# A helical minibinder against ADP-ribosylation/crystallin J1

A loop proline, with a tyrosine close by, sits at the centre of this site on ADP-ribosylation/crystallin J1. The starting design, a 69-residue minibinder, meets that loop with its second and third helices.

Target sequence: MNNTTILFRPIGQKELDLIVASSYTAFPPRLAYQPIFYPVLNEAYAVQIARDWNTKDQASSYVDYVTKFRVKKDFLDQYTVQTVGSSQHQEYWIPTEELAEFNANIIGKIEIIAEFRADEEKC

Starting binder: QSEAELEAEVYEILKREIVRLIRERKGVRALQLFVLRILRKYPVPPHIVFKQVEKILKEQGIPVEEPLQ

This is the structural model for those sequences.
């Protein structure tokens, strides 16, 4: 029986489009200056991050999503869980050069489990 | 120390070192390693730190593609 870990990732529309293009199998490469890909262990934390994006600068046509996916636990065991503040704020820090291997260890499809749309306001 | 004060402190640290890395003609890998050290040292979430780095790079005239978080 293969053990998997459930992880979550808040994403924007451009990243979703690329995930769809991969047939829901892979996260796209990070920007060159970003050293890590940082999926989180707690759904509520992923939701908080997605909502934080909405409140800071994506109030027009942008939407934010939360993804859920499963990764082989044996693969993840090489990484240390990082905690940023409270115990709910746990994440993995995957070196960006290792993302292709990370994607190969995703089991099943990346699921979209929530969508947050900024309210449009007419001024 | 408030969250806003910590974020401002980290921004100034990032700006000083990024300007130095650019002046010394260091490659993107040096920037990546430095950013990782900041993430390990300060309890500031990665999505905030990356936004700060993007801002600094734009201020230095370095083109930045649309972010993927």
């Amino acid at each position: 029986m293969n053990n998997t870990t459930i992880l979550f990732r808040p994403i924007g529309q451009k990243e979703l489009d690329l995930i769809v293009a991969s047939s829901y199998t892979a996260f796209p490469p990070r920007l060159a200056y970003q050293p890590i890909f940082y999926p989180v262990l707690n759904e509520a934390y992923a939701v908080q991050i997605a909502r934080d994006w909405n409140t800071k600068d994506q109030a027009s046509s942008y939407v934010d999503y939360v993804t859920k996916f499963r990764v082989k636990k044996d693969f993840l065991d090489q990484y240390t869980v990082q905690t940023v503040g409270s115990s709910q704020h746990q994440e993995y820090w995957i070196p960006t050069e290792e993302l292709a291997e990370f994607n190969a260890n995703i089991i099943g499809k990346i699921e979209i489990i929530a969508e947050f749309r900024a309210d449009e306001e007419k001024c | 120390q408030s969250e806003a004060e910590l974020e401002a402190e980290v921004y100034e640290i990032l700006k000083r070192e990024i300007v130095r890395l650019i002046r010394e003609r260091k490659g993107v890998r040096a920037l990546q390693l430095f950013v990782l050290r900041i993430l390990r040292k300060y309890p500031v979430p990665p999505h905030i730190v990356f936004k700060q780095v993007e801002k600094i790079l734009k201020e230095q005239g370095i083109p930045v593609e649309e972010p993927l978080q």

All structures and outcomes here are computed rather than measured, so real binding may differ.

## 1. Val35→Phe

Binder Val35, in helix 2, rests against target Pro35. With phenylalanine there, the design scores far below the start, and the model cannot place it reliably. The ring is probably too large for the space beside the proline.

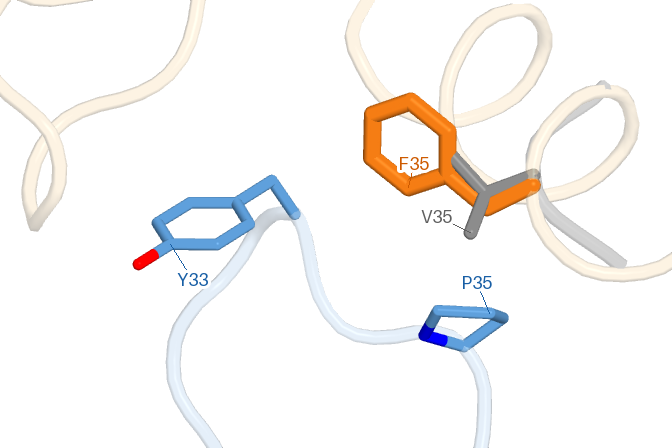
Val35→Phe overlaid on the earlier pose, with the old side chain gray, the new one orange, and target Tyr33 and Pro35 blue. Each close-up shows one of several predicted models, with close polar atoms joined by dashes; only those that persist from model to model count as bonds in the text.

## 2. Leu36→Phe

Next along helix 2, Leu36 also touches target Pro35. Predicted affinity falls with this swap. The phenylalanine keeps that contact and reaches target Ile36 and Trp93, so a wider reach is not enough; the rigid ring may fit less comfortably than leucine.

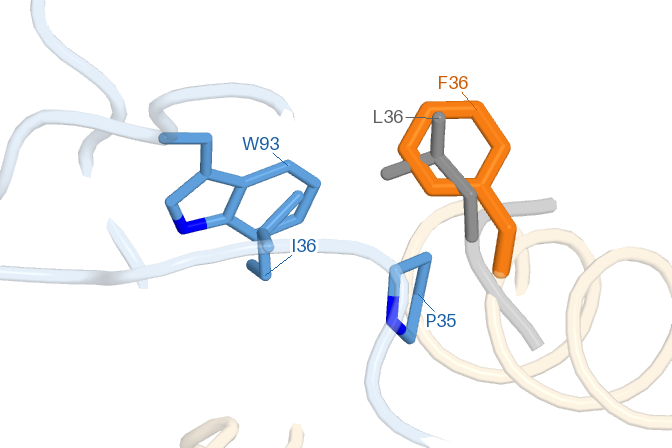
Leu36→Phe with target Pro35, Ile36 and Trp93.

## 3. Val44→Ser

Val44, in the binder loop before helix 3, only grazes target Val84. The serine variant is predicted to bind worse. It grazes the same residue, but binder Gln32 loses its packing against target Pro35, suggesting that valine helps position the helices.

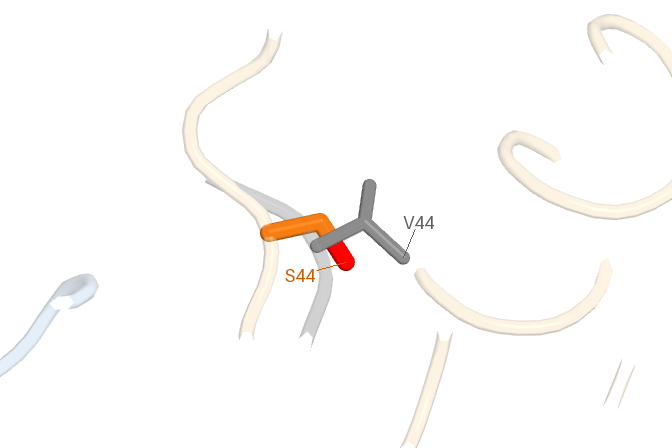
Val44→Ser, with no target residue near enough to draw.

## 4. Leu68→Asp

In the binder's tail, Leu68 lies against target Arg30. Computed binding goes down with aspartate. Although an acid could pair with arginine, this one finds no lasting partner, so the leucine's contribution is probably nonpolar packing.

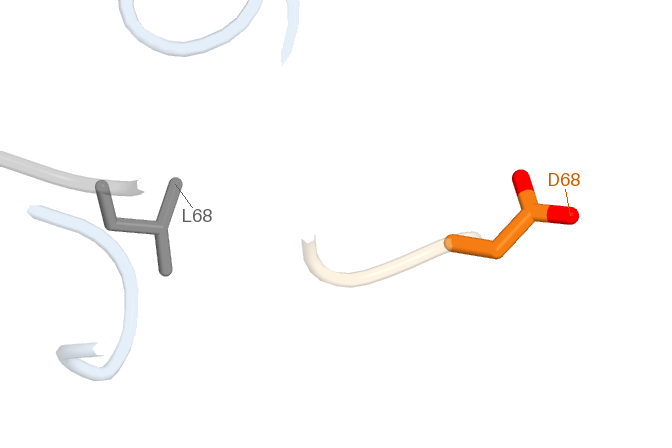
Leu68→Asp, with the old binder overlaid on the new pose and no target residue in drawing range.

## 5. Glu66→Leu

Binder Glu66, also in the tail, just brushes target Leu31. By the model, the leucine variant is much less likely to bind. No dependable complex emerges, and so faint an original contact does not explain the drop.

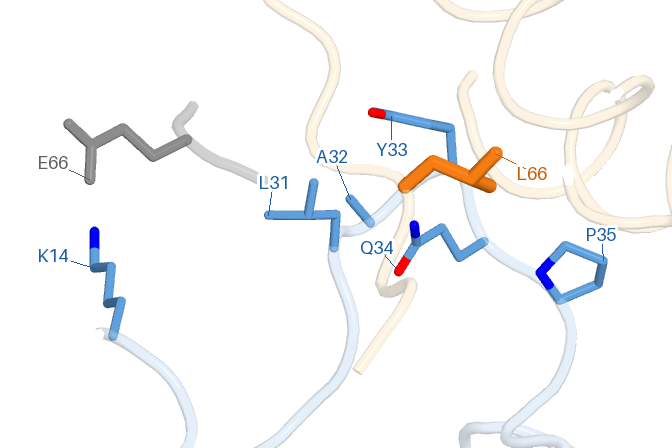
Glu66→Leu overlaid on the earlier pose, near target Lys14 and the loop from Leu31 to Pro35.

## 6. Gln69→Leu

The binder's terminal Gln69 has no stable contact with the target. Predicted affinity falls sharply when it becomes leucine. The binder's placement turns uncertain, leaving no contacts from which to infer a cause.

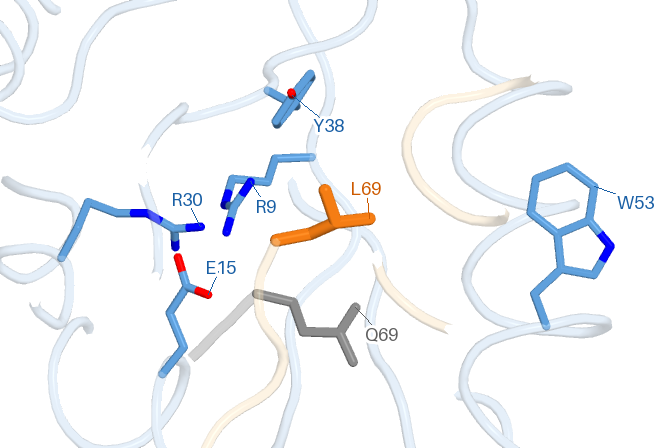
Gln69→Leu with target Arg9, Glu15, Arg30, Tyr38 and Trp53.

## 7. Gln69→Trp

The same unengaged glutamine now becomes tryptophan. The variant scores about level with the start, which remains the current lead. Trp69 makes backbone hydrogen bonds to target Arg9, Arg30 and Tyr38 and packs against Ile11 and Asn54. Other contacts form too, but binder Val35 leaves target Pro35 and binder Val53 leaves target Tyr33, so gains and losses may cancel.

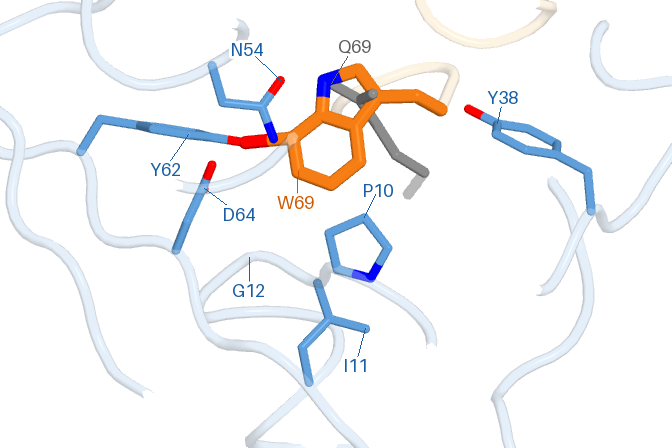
Gln69→Trp among target residues including Ile11, Tyr38 and Asn54.

## 8. Val28→Asn

Binder Val28, in helix 2, sits against target Ala32. Predicted affinity rises with asparagine, and this design becomes the current lead. Asn28 still touches the alanine, while binder Gln32 gains packing with target Gln34, and binder Lys51 with target Trp53. A polar side chain may suit this edge of the interface and let the helices settle differently.

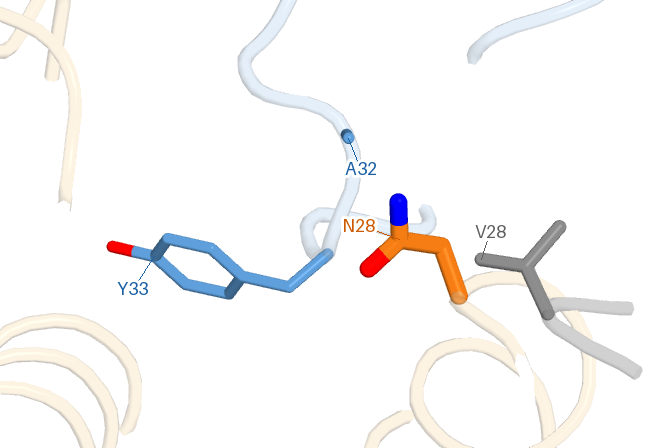
Val28→Asn beside target Ala32 and Tyr33.

## 9. Glu54→Gln

Glu54, in binder helix 3, makes only glancing contact with target Tyr33. Its neutral counterpart scores below the current lead. Gln54 skims target Tyr33 and Trp53, binder Phe50 loses a backbone hydrogen bond to that tyrosine, and binder Glu3 comes near target Asp52. The lost bond and the closeness of two acids could both contribute.

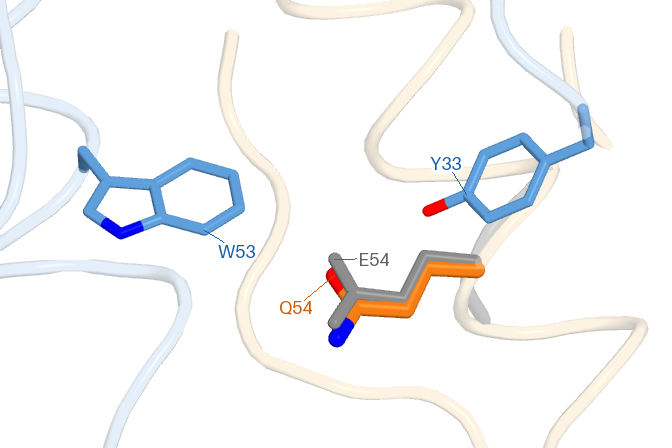
Glu54→Gln with target Tyr33 and Trp53.

## 10. Pro46→Ala

At the start of binder helix 3, Pro46 nestles among target Ile36, Tyr38, Glu91 and Trp93. Computed binding goes down steeply with alanine. Of those partners only Tyr38 remains, and the bond from binder Phe50 to target Tyr33 disappears. The proline ring probably fills this partly aromatic pocket as a methyl group cannot.

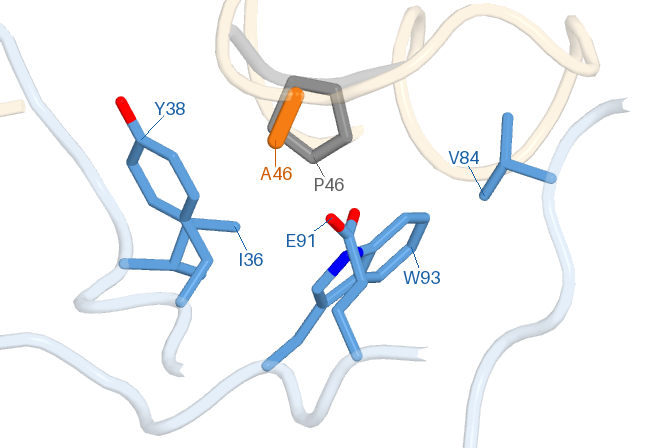
Pro46→Ala amid target Ile36, Tyr38, Val84, Glu91 and Trp93.

## 11. His47→Lys

In the current lead, His47 of helix 3 contacts target Tyr38, Tyr45 and Ile49. The lysine variant is predicted to bind worse. It keeps Ile49 and hydrogen bonds to target Asn54, but gives up both tyrosines. A flat ring seems to suit these aromatic neighbours better than a flexible, charged chain.

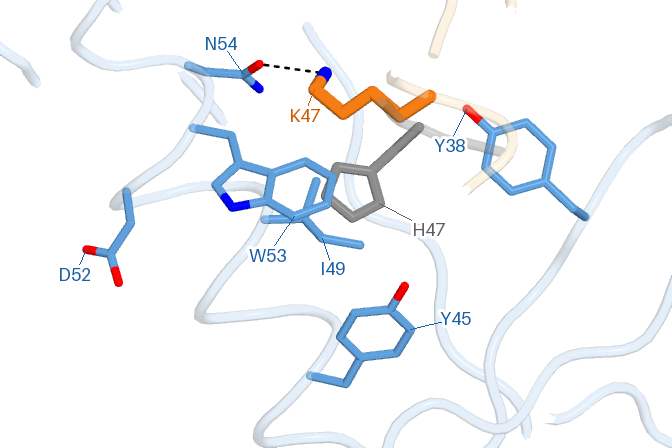
His47→Lys with target residues including Tyr38, Tyr45, Ile49 and Asn54.

## 12. Leu68→Phe

The current lead's tail places Leu68 against target Glu15, Leu18 and Pro28. Phenylalanine leaves predicted affinity essentially unchanged and is not carried forward. It retains those contacts and adds target Pro29 and Arg30, suggesting room for a larger nonpolar group but little reward for it.

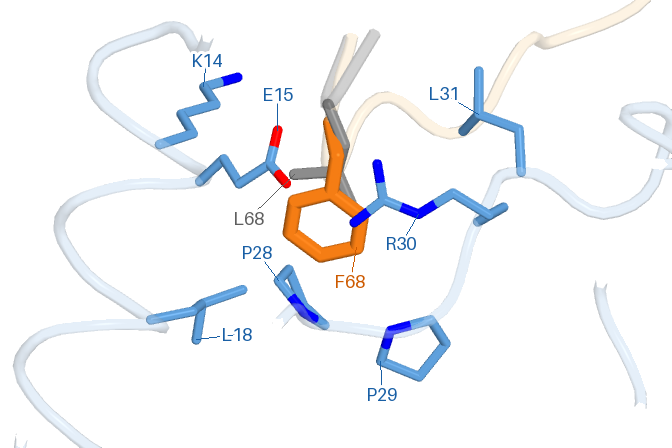
Leu68→Phe near target Glu15, Leu18 and the stretch from Pro28 to Leu31.

## 13. His47→Asn

This step returns to binder His47 and its target partners Tyr38, Tyr45 and Ile49. With asparagine, the design is less likely to bind, by the model. The shorter side chain reaches only Tyr38. As with lysine, the likely cost is the packing that the histidine ring supplies.

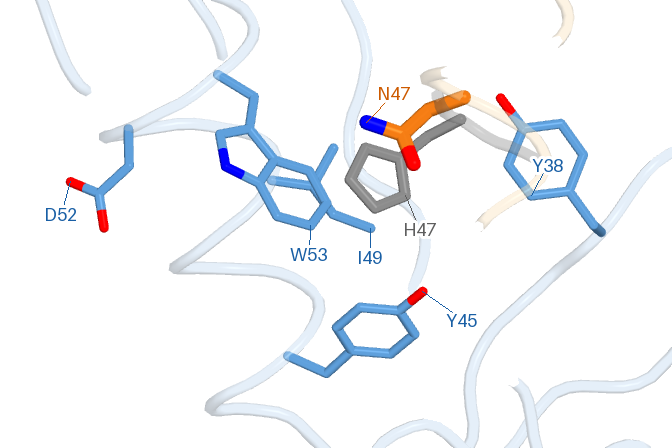
His47→Asn with target Tyr38, Tyr45, Ile49, Asp52 and Trp53.

## 14. Leu36→Pro

Binder Leu36, still against target Pro35, is swapped for proline. The result scores far below the current lead, and no trustworthy pose is found. Proline lacks the backbone amide hydrogen that a helix uses for bonding, so it probably distorts helix 2 where it meets the target.

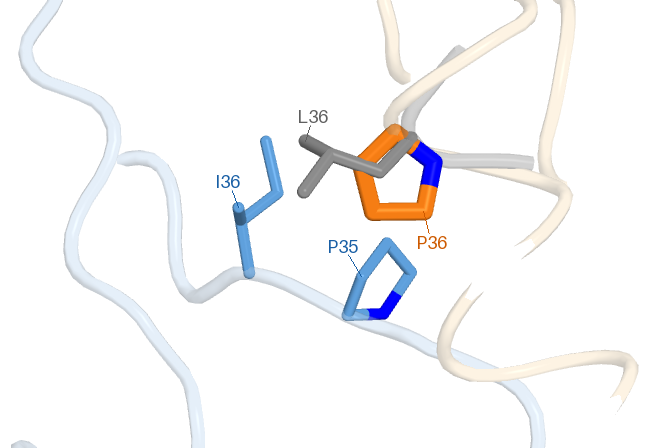
Leu36→Pro overlaid on the earlier pose, beside target Pro35 and Ile36.

## 15. Leu68→His

Histidine replaces binder Leu68, which touches target Glu15, Leu18 and Pro28. Predicted affinity falls a long way. Only the Leu18 contact survives at this position, and binder His47, Phe50 and Gln69 also lose interactions. Since phenylalanine is tolerated and aspartate is not, polarity is a likelier cause than ring size.

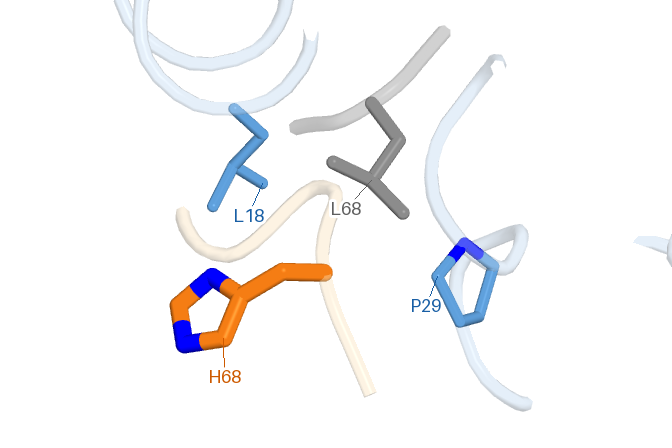
Leu68→His near target Leu18 and Pro29, with the old binder overlaid on the new pose.

## 16. Gln32→Arg

From helix 2, binder Gln32 hydrogen bonds to the backbone of target Ala32 and lies along Tyr33, Gln34 and Pro35. Computed binding goes up with arginine, making this the current lead. Arg32 preserves all those interactions and also packs against Ala32. Its longer chain plausibly covers more of the loop while still donating the hydrogen bond.

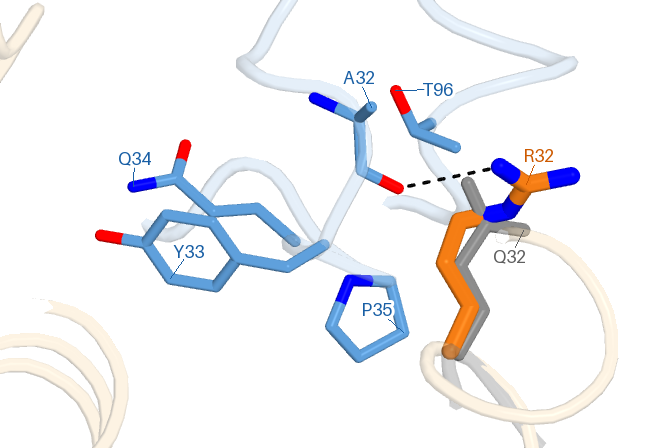
Gln32→Arg with target Ala32, Tyr33, Gln34, Pro35 and Thr96.

## The resulting design

The best design overall is Val28→Asn + Gln32→Arg. It is predicted to bind far better than the start, with a confidently modelled interface.

Final binder: QSEAELEAEVYEILKREIVRLIRERKGNRALRLFVLRILRKYPVPPHIVFKQVEKILKEQGIPVEEPLQ

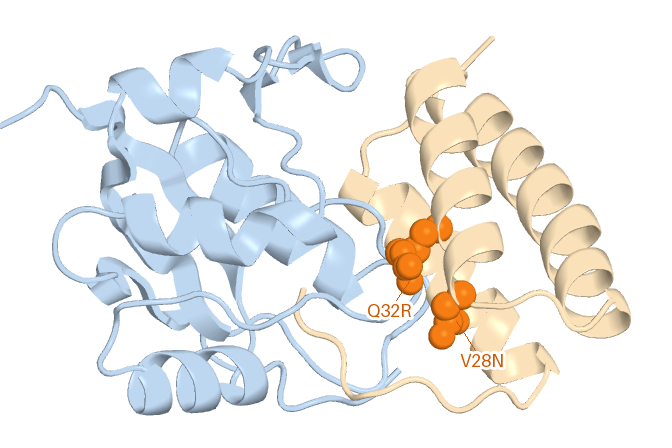
The whole final complex, with the target pale blue, the binder pale orange and the changed side chains as orange spheres.

## What this target wants

The predictions favor a binder that closely follows the target loop from Ala32 to Ile36. On binder helix 2, that means asparagine at 28, a long hydrogen bond donor such as arginine at 32, and aliphatic Val35 and Leu36 against target Pro35. Binder Leu31, Leu39, Phe50, Val53 and Leu57 complete the nonpolar face, though no swap tests them.

On helix 3, the model prefers proline at 46 for the pocket by target Tyr38 and Trp93, and histidine at 47. In the tail, it favors a nonpolar residue at 68, either leucine or phenylalanine.

The predictions argue against phenylalanine at binder positions 35 and 36, proline at 36, polar groups at 68, and leucine at 66 or 69. Binder Val44 and Glu54 are worth keeping despite their marginal contacts, and added contacts alone do not ensure better predicted binding.